# Mutating a nanobody against a bacterial DUF3795 protein

The target was a bacterial DUF3795 domain-containing protein, possibly one domain of a longer chain. Its binding site was largely helical, mixing charged and hydrophobic side chains.

Target sequence: MEEKITLCGDNCLVCPRYNAKSDEELKKVAELWYRVGWRNTVVSNVEISCLGCSSHKQCTYRLVECIQEHNVNKCNQCRKYPCEKINHMLIRSEEYKRNCKIKCSHEEYSILEKAFFEKEINLAK

Starting nanobody: QVQLVESGGGLVQAEGSLRLSCLVSGDISNDFSGGWYRQAPGKQREFVARISDDGSTGYADSVRGRFTISKDNSKKTLYLQMGSLQPEDTAVYYCRLIEYQIYWGQGTQVTVSS

In silico complex, binder last:
Amino acid sequence: MEEKITLCGDNCLVCPRYNAKSDEELKKVAELWYRVGWRNTVVSNVEISCLGCSSHKQCTYRLVECIQEHNVNKCNQCRKYPCEKINHMLIRSEEYKRNCKIKCSHEEYSILEKAFFEKEINLAK
Amino acid sequence: QVQLVESGGGLVQAEGSLRLSCLVSGDISNDFSGGWYRQAPGKQREFVARISDDGSTGYADSVRGRFTISKDNSKKTLYLQMGSLQPEDTAVYYCRLIEYQIYWGQGTQVTVSS
């Protein structure tokens, strides 16, 4: 198993949230999510834990519903691709990427980039 | 107003090479993020390659190793060097920028004969 690519193009295999196992690791993830503005506070270890995007995921862009409606397995199989939903998602991803470059160490950013900021490449797979 | 103009397309024989250019005009950041898509007749538009503001690149599996994306920030120009071209690479190629919105060029035709 080389990759865990979600419908939105994220990579769970390298995601620090998905891979956090210990309480200390989960706390570091919660602190990072707060620092980059993905949470309003440093949330509890239970709240920050993650079982993966493919298991049971509420998606901001409702991609699970969209692929079912269009009778495809992935967005890149859709006749409208790249559609307005995908374009909006990619614009937001670039905004988050720029913010993370400012607020993260080089090591933190490298991990987040592979996990969250390669959506367009991953969506093409 | 941002505008993208592709050039460099044309007819080429299989195994040949082409270099596409995309000139960006208008008010964009010096470190723009760009990419290329393509669309063959009767097919959906598909991702080809991207280059990030920091210069990192990514490619669709079908072109990896044959195509190279690059940019020149000072000239606000995006390039796609296409090598080892095959008939299945025949398509209209579109350059695309992501800033605060998505910008597309008009496209340039690439035709690869067998």

All structures and outcomes here are model predictions, untested by experiment. Numbering is sequential along each chain, not by an antibody scheme.

Initially, the binder's framework residues Tyr37, Phe47 and Trp104 together covered target Pro82, Glu120, Ile121 and Ala124, while CDR2 and CDR3 supplied salt bridges and further packing. Each design was built on and compared with the best so far, called the reference. Mutated positions are the binder's, and their contact partners are the target's.

## R50W and I98R

Arg50 in CDR2 formed salt bridges with Glu94 and Glu120, while Ile98 in CDR3 packed against Leu90, Ile91 and Glu94. The predicted consequence of R50W and I98R was greatly weakened binding. No reliable pose emerged. Losing salt bridges or putting charge on a hydrophobic patch could each explain this.

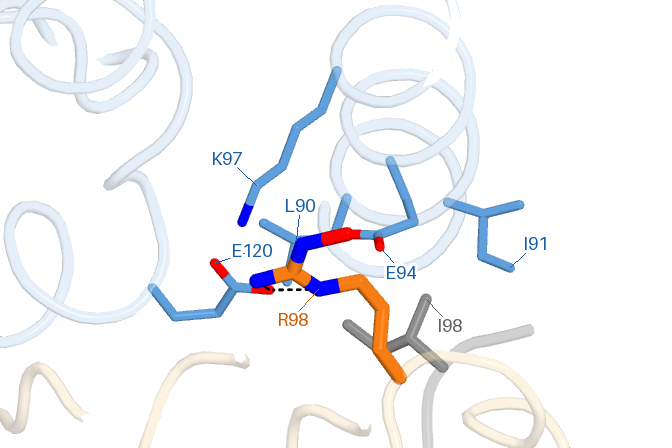
I98R near target Leu90, Ile91 and Glu94, with the old side chain gray, the new one orange and target residues blue. In every panel, a dashed line is a polar contact in that particular model; some don't hold up in repeat predictions, and the text doesn't count them.

## N30D and I102V

Asn30 in CDR1 had no consistent contact, and Ile102 in CDR3 rested against Asn87 and Ile91. In the N30D/I102V variant, the binder's predicted hold on the target was stronger, making it the new reference. Asp30 remained free and Val102 kept both partners, so the contacts did not explain the gain.

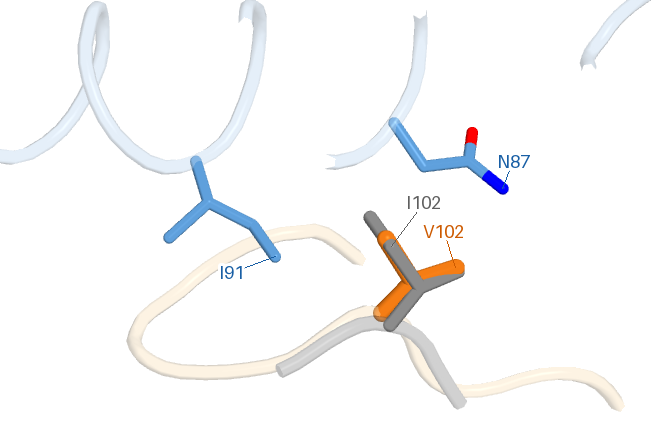
I102V beside target Asn87 and Ile91.

## V102F

Val102 lay against Asn87 and Ile91. In the presence of V102F, modelled binding appeared essentially unaffected, and valine was kept. Phe102 packed against Asn87 alone, while binder Gln44 gained contact with Gln77. The ring seemed tolerated without adding anything.

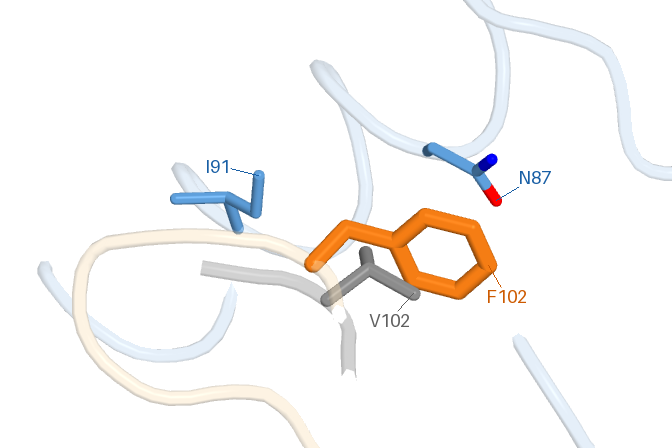
V102F beside target Asn87 and Ile91.

## R96Y and I98A

Arg96 in CDR3 made a salt bridge with Glu120 and a hydrogen bond to Asn87; Ile98 covered Leu90, Ile91 and Glu94. R96Y with I98A was predicted to leave the binder binding far less tightly. The model found no dependable pose, perhaps because both charge pairing and hydrophobic bulk were removed.

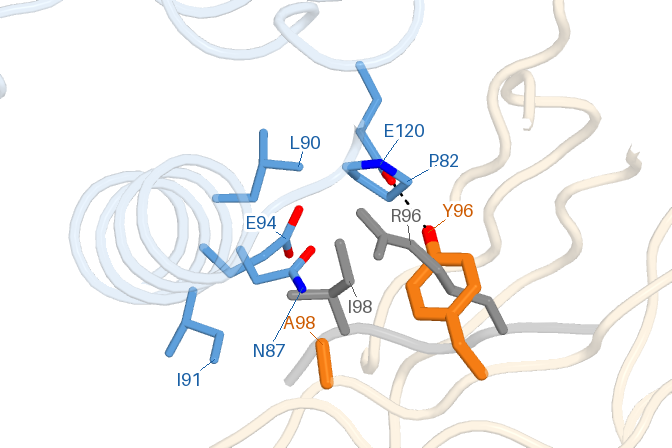
R96Y and I98A near target Asn87, Leu90, Ile91 and Glu120.

## R96S

This mutation changed only Arg96, the partner of Glu120 and Asn87. Adding R96S was expected to make binding much weaker. The complex could not be placed with confidence. Short, neutral serine presumably could not replace arginine's reach and charge.

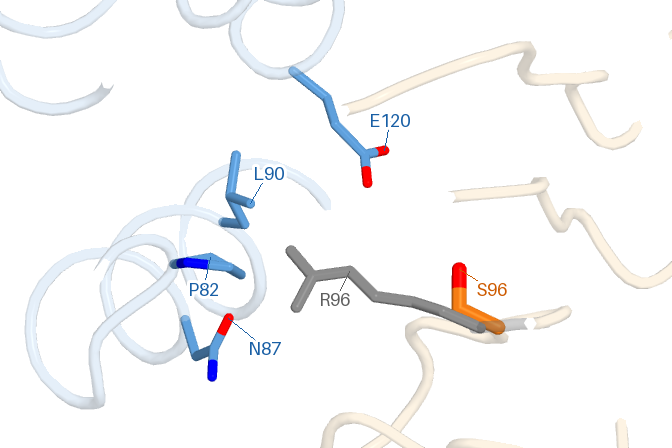
R96S near target Asn87 and Glu120.

## D54Y and G58V

In CDR2, Asp54 sat near the like-charged Glu113, and Gly58 grazed Ile121. The computed consequence of D54Y and G58V was weakened binding. Tyr54 packed against Glu113 and Val58 against Ile121, but binder Tyr37 and Phe47 lost their packing on Glu120. The added bulk may have shifted the framework.

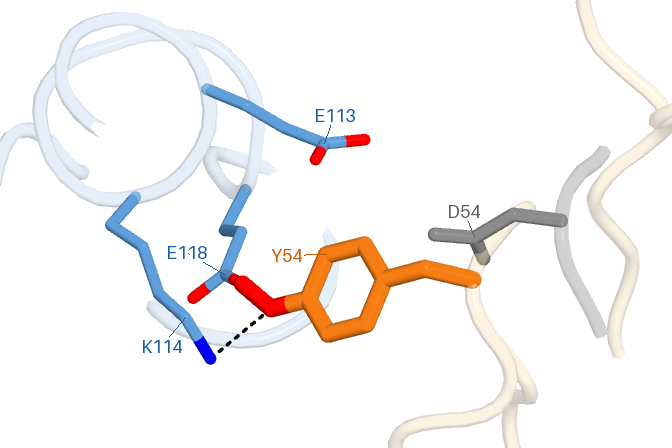
D54Y near target Glu113, Lys114 and Glu118.

## R50N

Arg50 bridged Glu94 and Glu120 and lay against Ile121. In the R50N variant, the predicted hold was much weaker. Asn50 managed only a hydrogen bond to Glu120, suggesting that spanning the glutamates took a long, positive side chain.

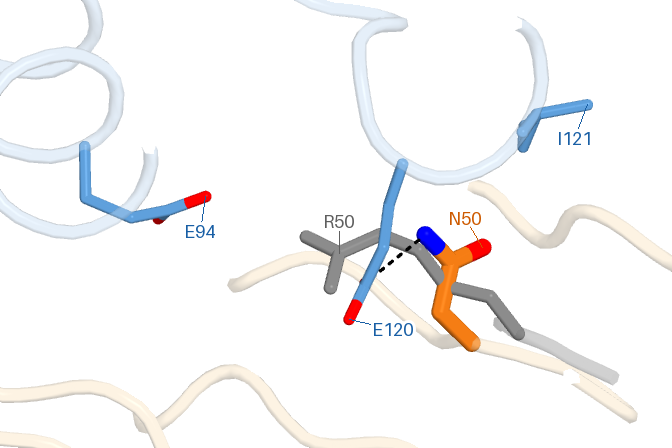
R50N near target Glu94, Glu120 and Ile121.

## R96Q and I98A

Arg96 engaged Glu120 and Asn87, while Ile98 packed on Leu90, Ile91 and Glu94. In the presence of R96Q and I98A, modelled binding appeared sharply diminished. No credible pose was found. Glutamine can donate hydrogen bonds but lacks charge, and the smaller Ala98 may also have contributed.

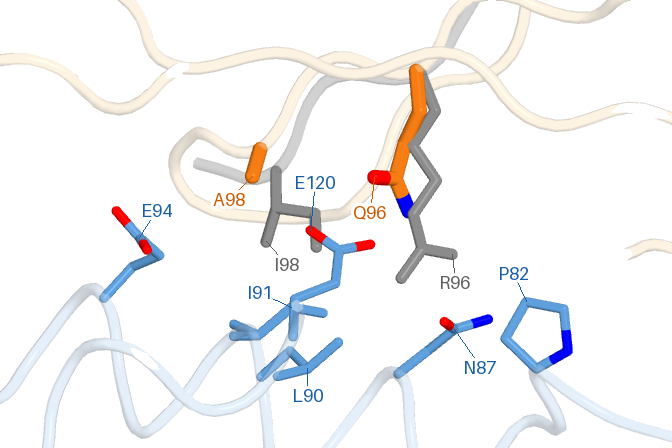
R96Q and I98A laid onto the earlier design's pose, near target Asn87, Leu90, Ile91 and Glu120.

## R50Y

Arg50 paired with Glu94 and Glu120. By prediction, R50Y left the binder binding far less tightly. Its placement became uncertain. Like tryptophan and asparagine, tyrosine lacked the positive charge that these acids probably required.

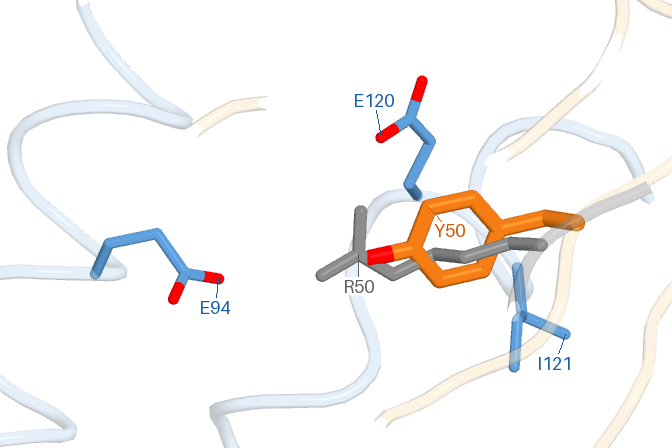
R50Y near target Glu94, Glu120 and Ile121.

## G58N and R96W

Gly58 brushed Ile121, and Arg96 contacted Glu120 and Asn87. Adding G58N and R96W was expected to make binding much weaker. No convincing pose resulted. Losing Arg96 could have been enough, as R96S suggested, leaving the effect of Asn58 unknown.

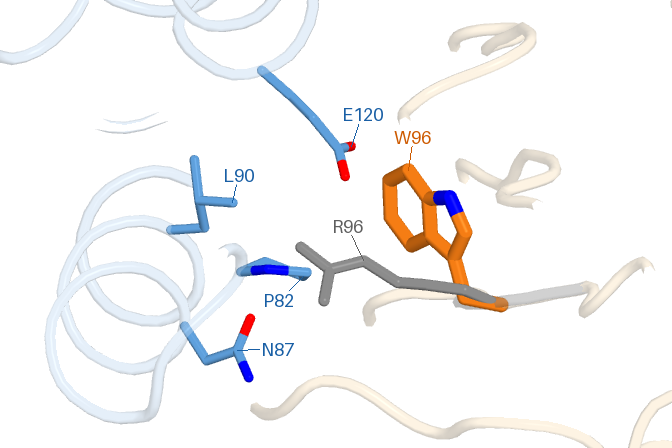
R96W laid onto the earlier design's pose, near target Asn87, Leu90 and Glu120.

## S33A and Y100F

Ser33 in CDR1 skimmed Glu94, and Tyr100 in CDR3 packed against Arg98. The predicted consequence of S33A and Y100F was greatly weakened binding. Ala33 still skimmed Glu94, Phe100 merely grazed Ile91, and binder Arg96 lost its hydrogen bond to Asn87. Either missing hydroxyl might have mattered, though the contacts hardly explained so large a drop.

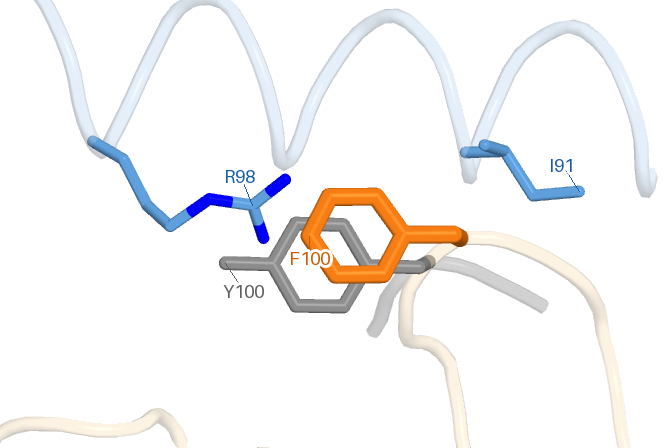
Y100F near target Ile91 and Arg98.

## G58R and V102I

Gly58 lay at the edge of Ile121, and Val102 met Asn87 and Ile91. In the G58R/V102I variant, the computed hold was much weaker. Arg58 formed salt bridges with Glu113 and Glu118, and Ile102 kept valine's partners. However, binder Arg96 lost Asn87 and Ile98 lost Leu90, so the new bridges may have come at the cost of CDR3's fit.

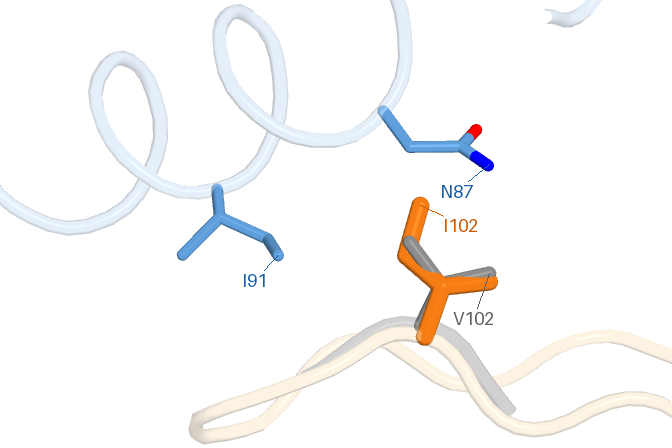
V102I beside target Asn87 and Ile91.

## D53N and Y100W

Asp53 in CDR2 formed salt bridges with Lys97 and Lys101, and Tyr100 rested on Arg98. In the presence of D53N and Y100W, modelled binding appeared diminished. Asn53 made only glancing contacts with Glu94, Arg98 and Lys101, and Trp100 with Ile91. Lost charge pairing or lost packing could have been responsible.

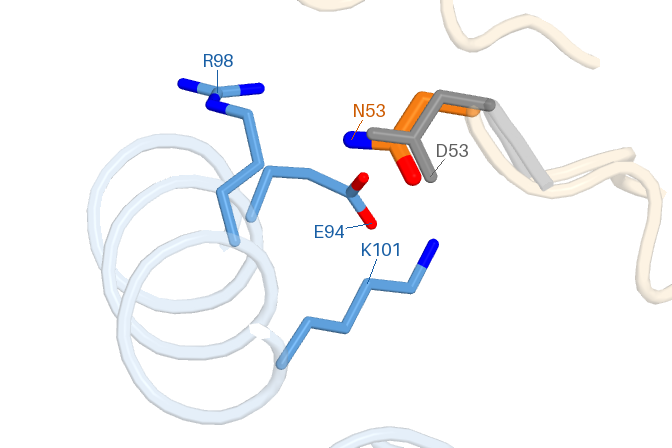
D53N near target Glu94, Arg98 and Lys101, with the old binder laid onto the new pose.

## G58S and V102L

Gly58 just reached Ile121, while Val102 packed on Asn87 and Ile91. G58S with V102L was predicted to leave the binder binding far less tightly. No trustworthy pose remained to explain why. Since position 102 had accepted phenylalanine, a need for glycine at 58 was plausible but unproven.

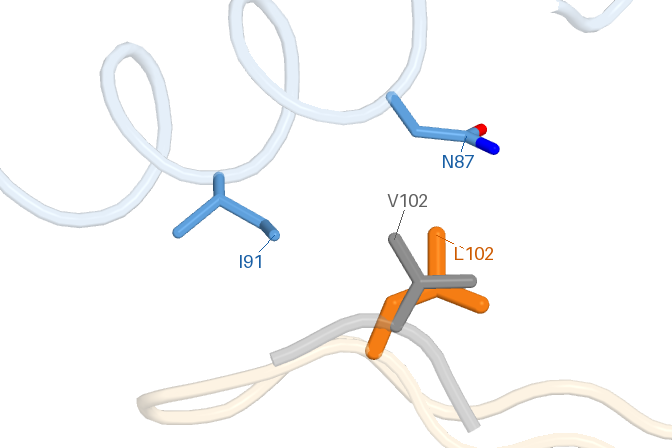
V102L beside target Asn87 and Ile91.

## D53Q and V102Y

Asp53 paired with Lys97 and Lys101, and Val102 contacted Asn87 and Ile91. Adding D53Q and V102Y was expected to make binding much weaker. The model settled on no clear pose. Neutralizing the aspartate may again have hurt, though tyrosine's hydroxyl could also have fitted poorly.

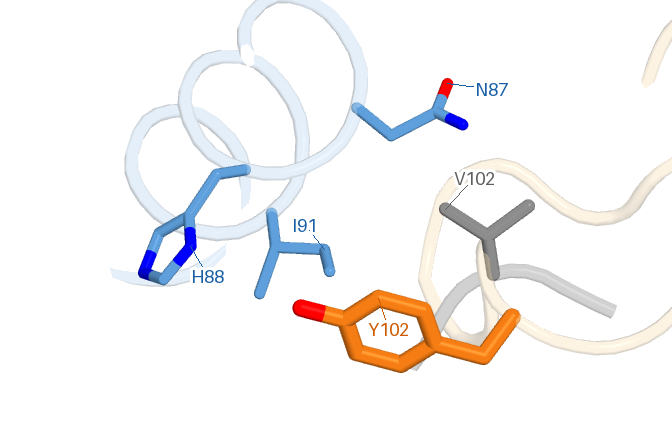
V102Y laid onto the earlier design's pose, near target Asn87, His88 and Ile91.

## F32Y and E99A

Phe32 in CDR1 had no lasting contact, while Glu99 in CDR3 lightly touched Ile91, Glu94 and Arg98. The predicted consequence of F32Y and E99A was strengthened binding, and this design became the reference. Tyr32 stayed free, Ala99 grazed Ile91, and binder Ser33 gained packing on Glu94. Removing an acid near Glu94 may have eased repulsion, though neither mutation was tried alone. The gain came despite binder Asp53 losing its bridge to Lys101 and Arg96 its hydrogen bond to Asn87.

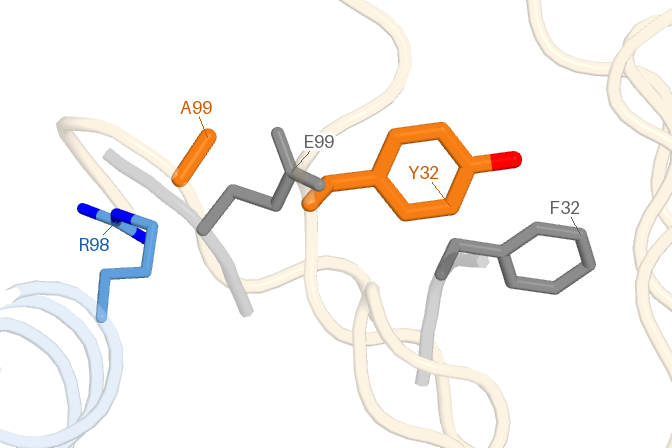
F32Y and E99A near target Arg98.

## D31I

Asp31 in CDR1 made only marginal contact with Arg98. In the D31I variant, the predicted hold was stronger, and the mutation was kept. Ile31 hydrogen-bonded to Arg98 through its backbone. Binder Asp30 gained a salt bridge with Arg98, and Tyr32 packed against Glu94 and Glu95, although Ser33 and Asp54 lost some packing. Isoleucine probably helped by reseating the loop.

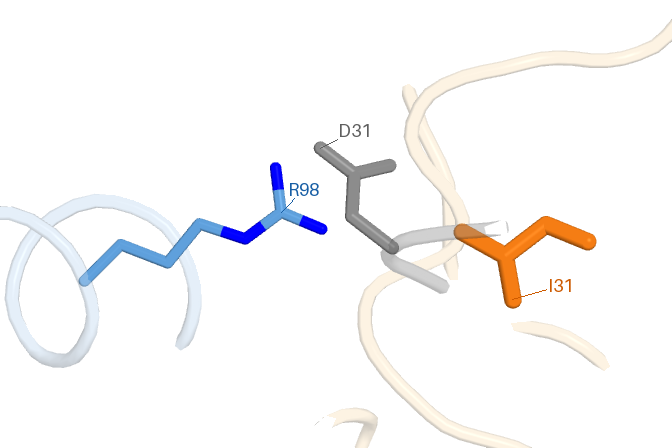
D31I beside target Arg98.

## What the predictions favor

The best design carried N30D, D31I, F32Y, E99A and I102V. It had a confidently modelled interface and was predicted to bind far better than the starting nanobody.

Final nanobody: QVQLVESGGGLVQAEGSLRLSCLVSGDISDIYSGGWYRQAPGKQREFVARISDDGSTGYADSVRGRFTISKDNSKKTLYLQMGSLQPEDTAVYYCRLIAYQVYWGQGTQVTVSS

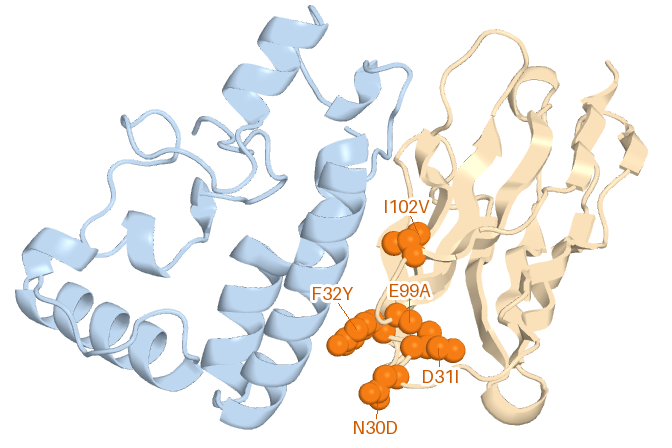
The final complex, with the target pale blue, the binder pale orange and side chains that differ from the start as orange spheres.

The predictions favor long, positive side chains facing the target's acids: binder Arg50 for Glu94 and Glu120, and Arg96 for Glu120. Target Leu90 and Ile91 suit hydrophobic packing from binder Ile98 and Val102, with phenylalanine tolerated at 102. Framework Tyr37, Phe47 and Trp104, never varied, cover the surface around target Pro82 and Ile121.

The target's basic patch suits acidic partners. In the final model, binder Asp30 and Asp53 paired with target Arg98, and Asp54 with Lys101. Binder Ile31 appeared to help seat CDR1, with Tyr32 against target Glu94, Glu95 and Arg98.

The clearest thing to avoid is replacing binder Arg50 or Arg96 with a neutral residue. Changes to binder Asp53, Gly58, Ile98 and Tyr100 also accompanied weaker predicted binding, though always alongside another mutation. New contacts are best avoided where they displace existing packing.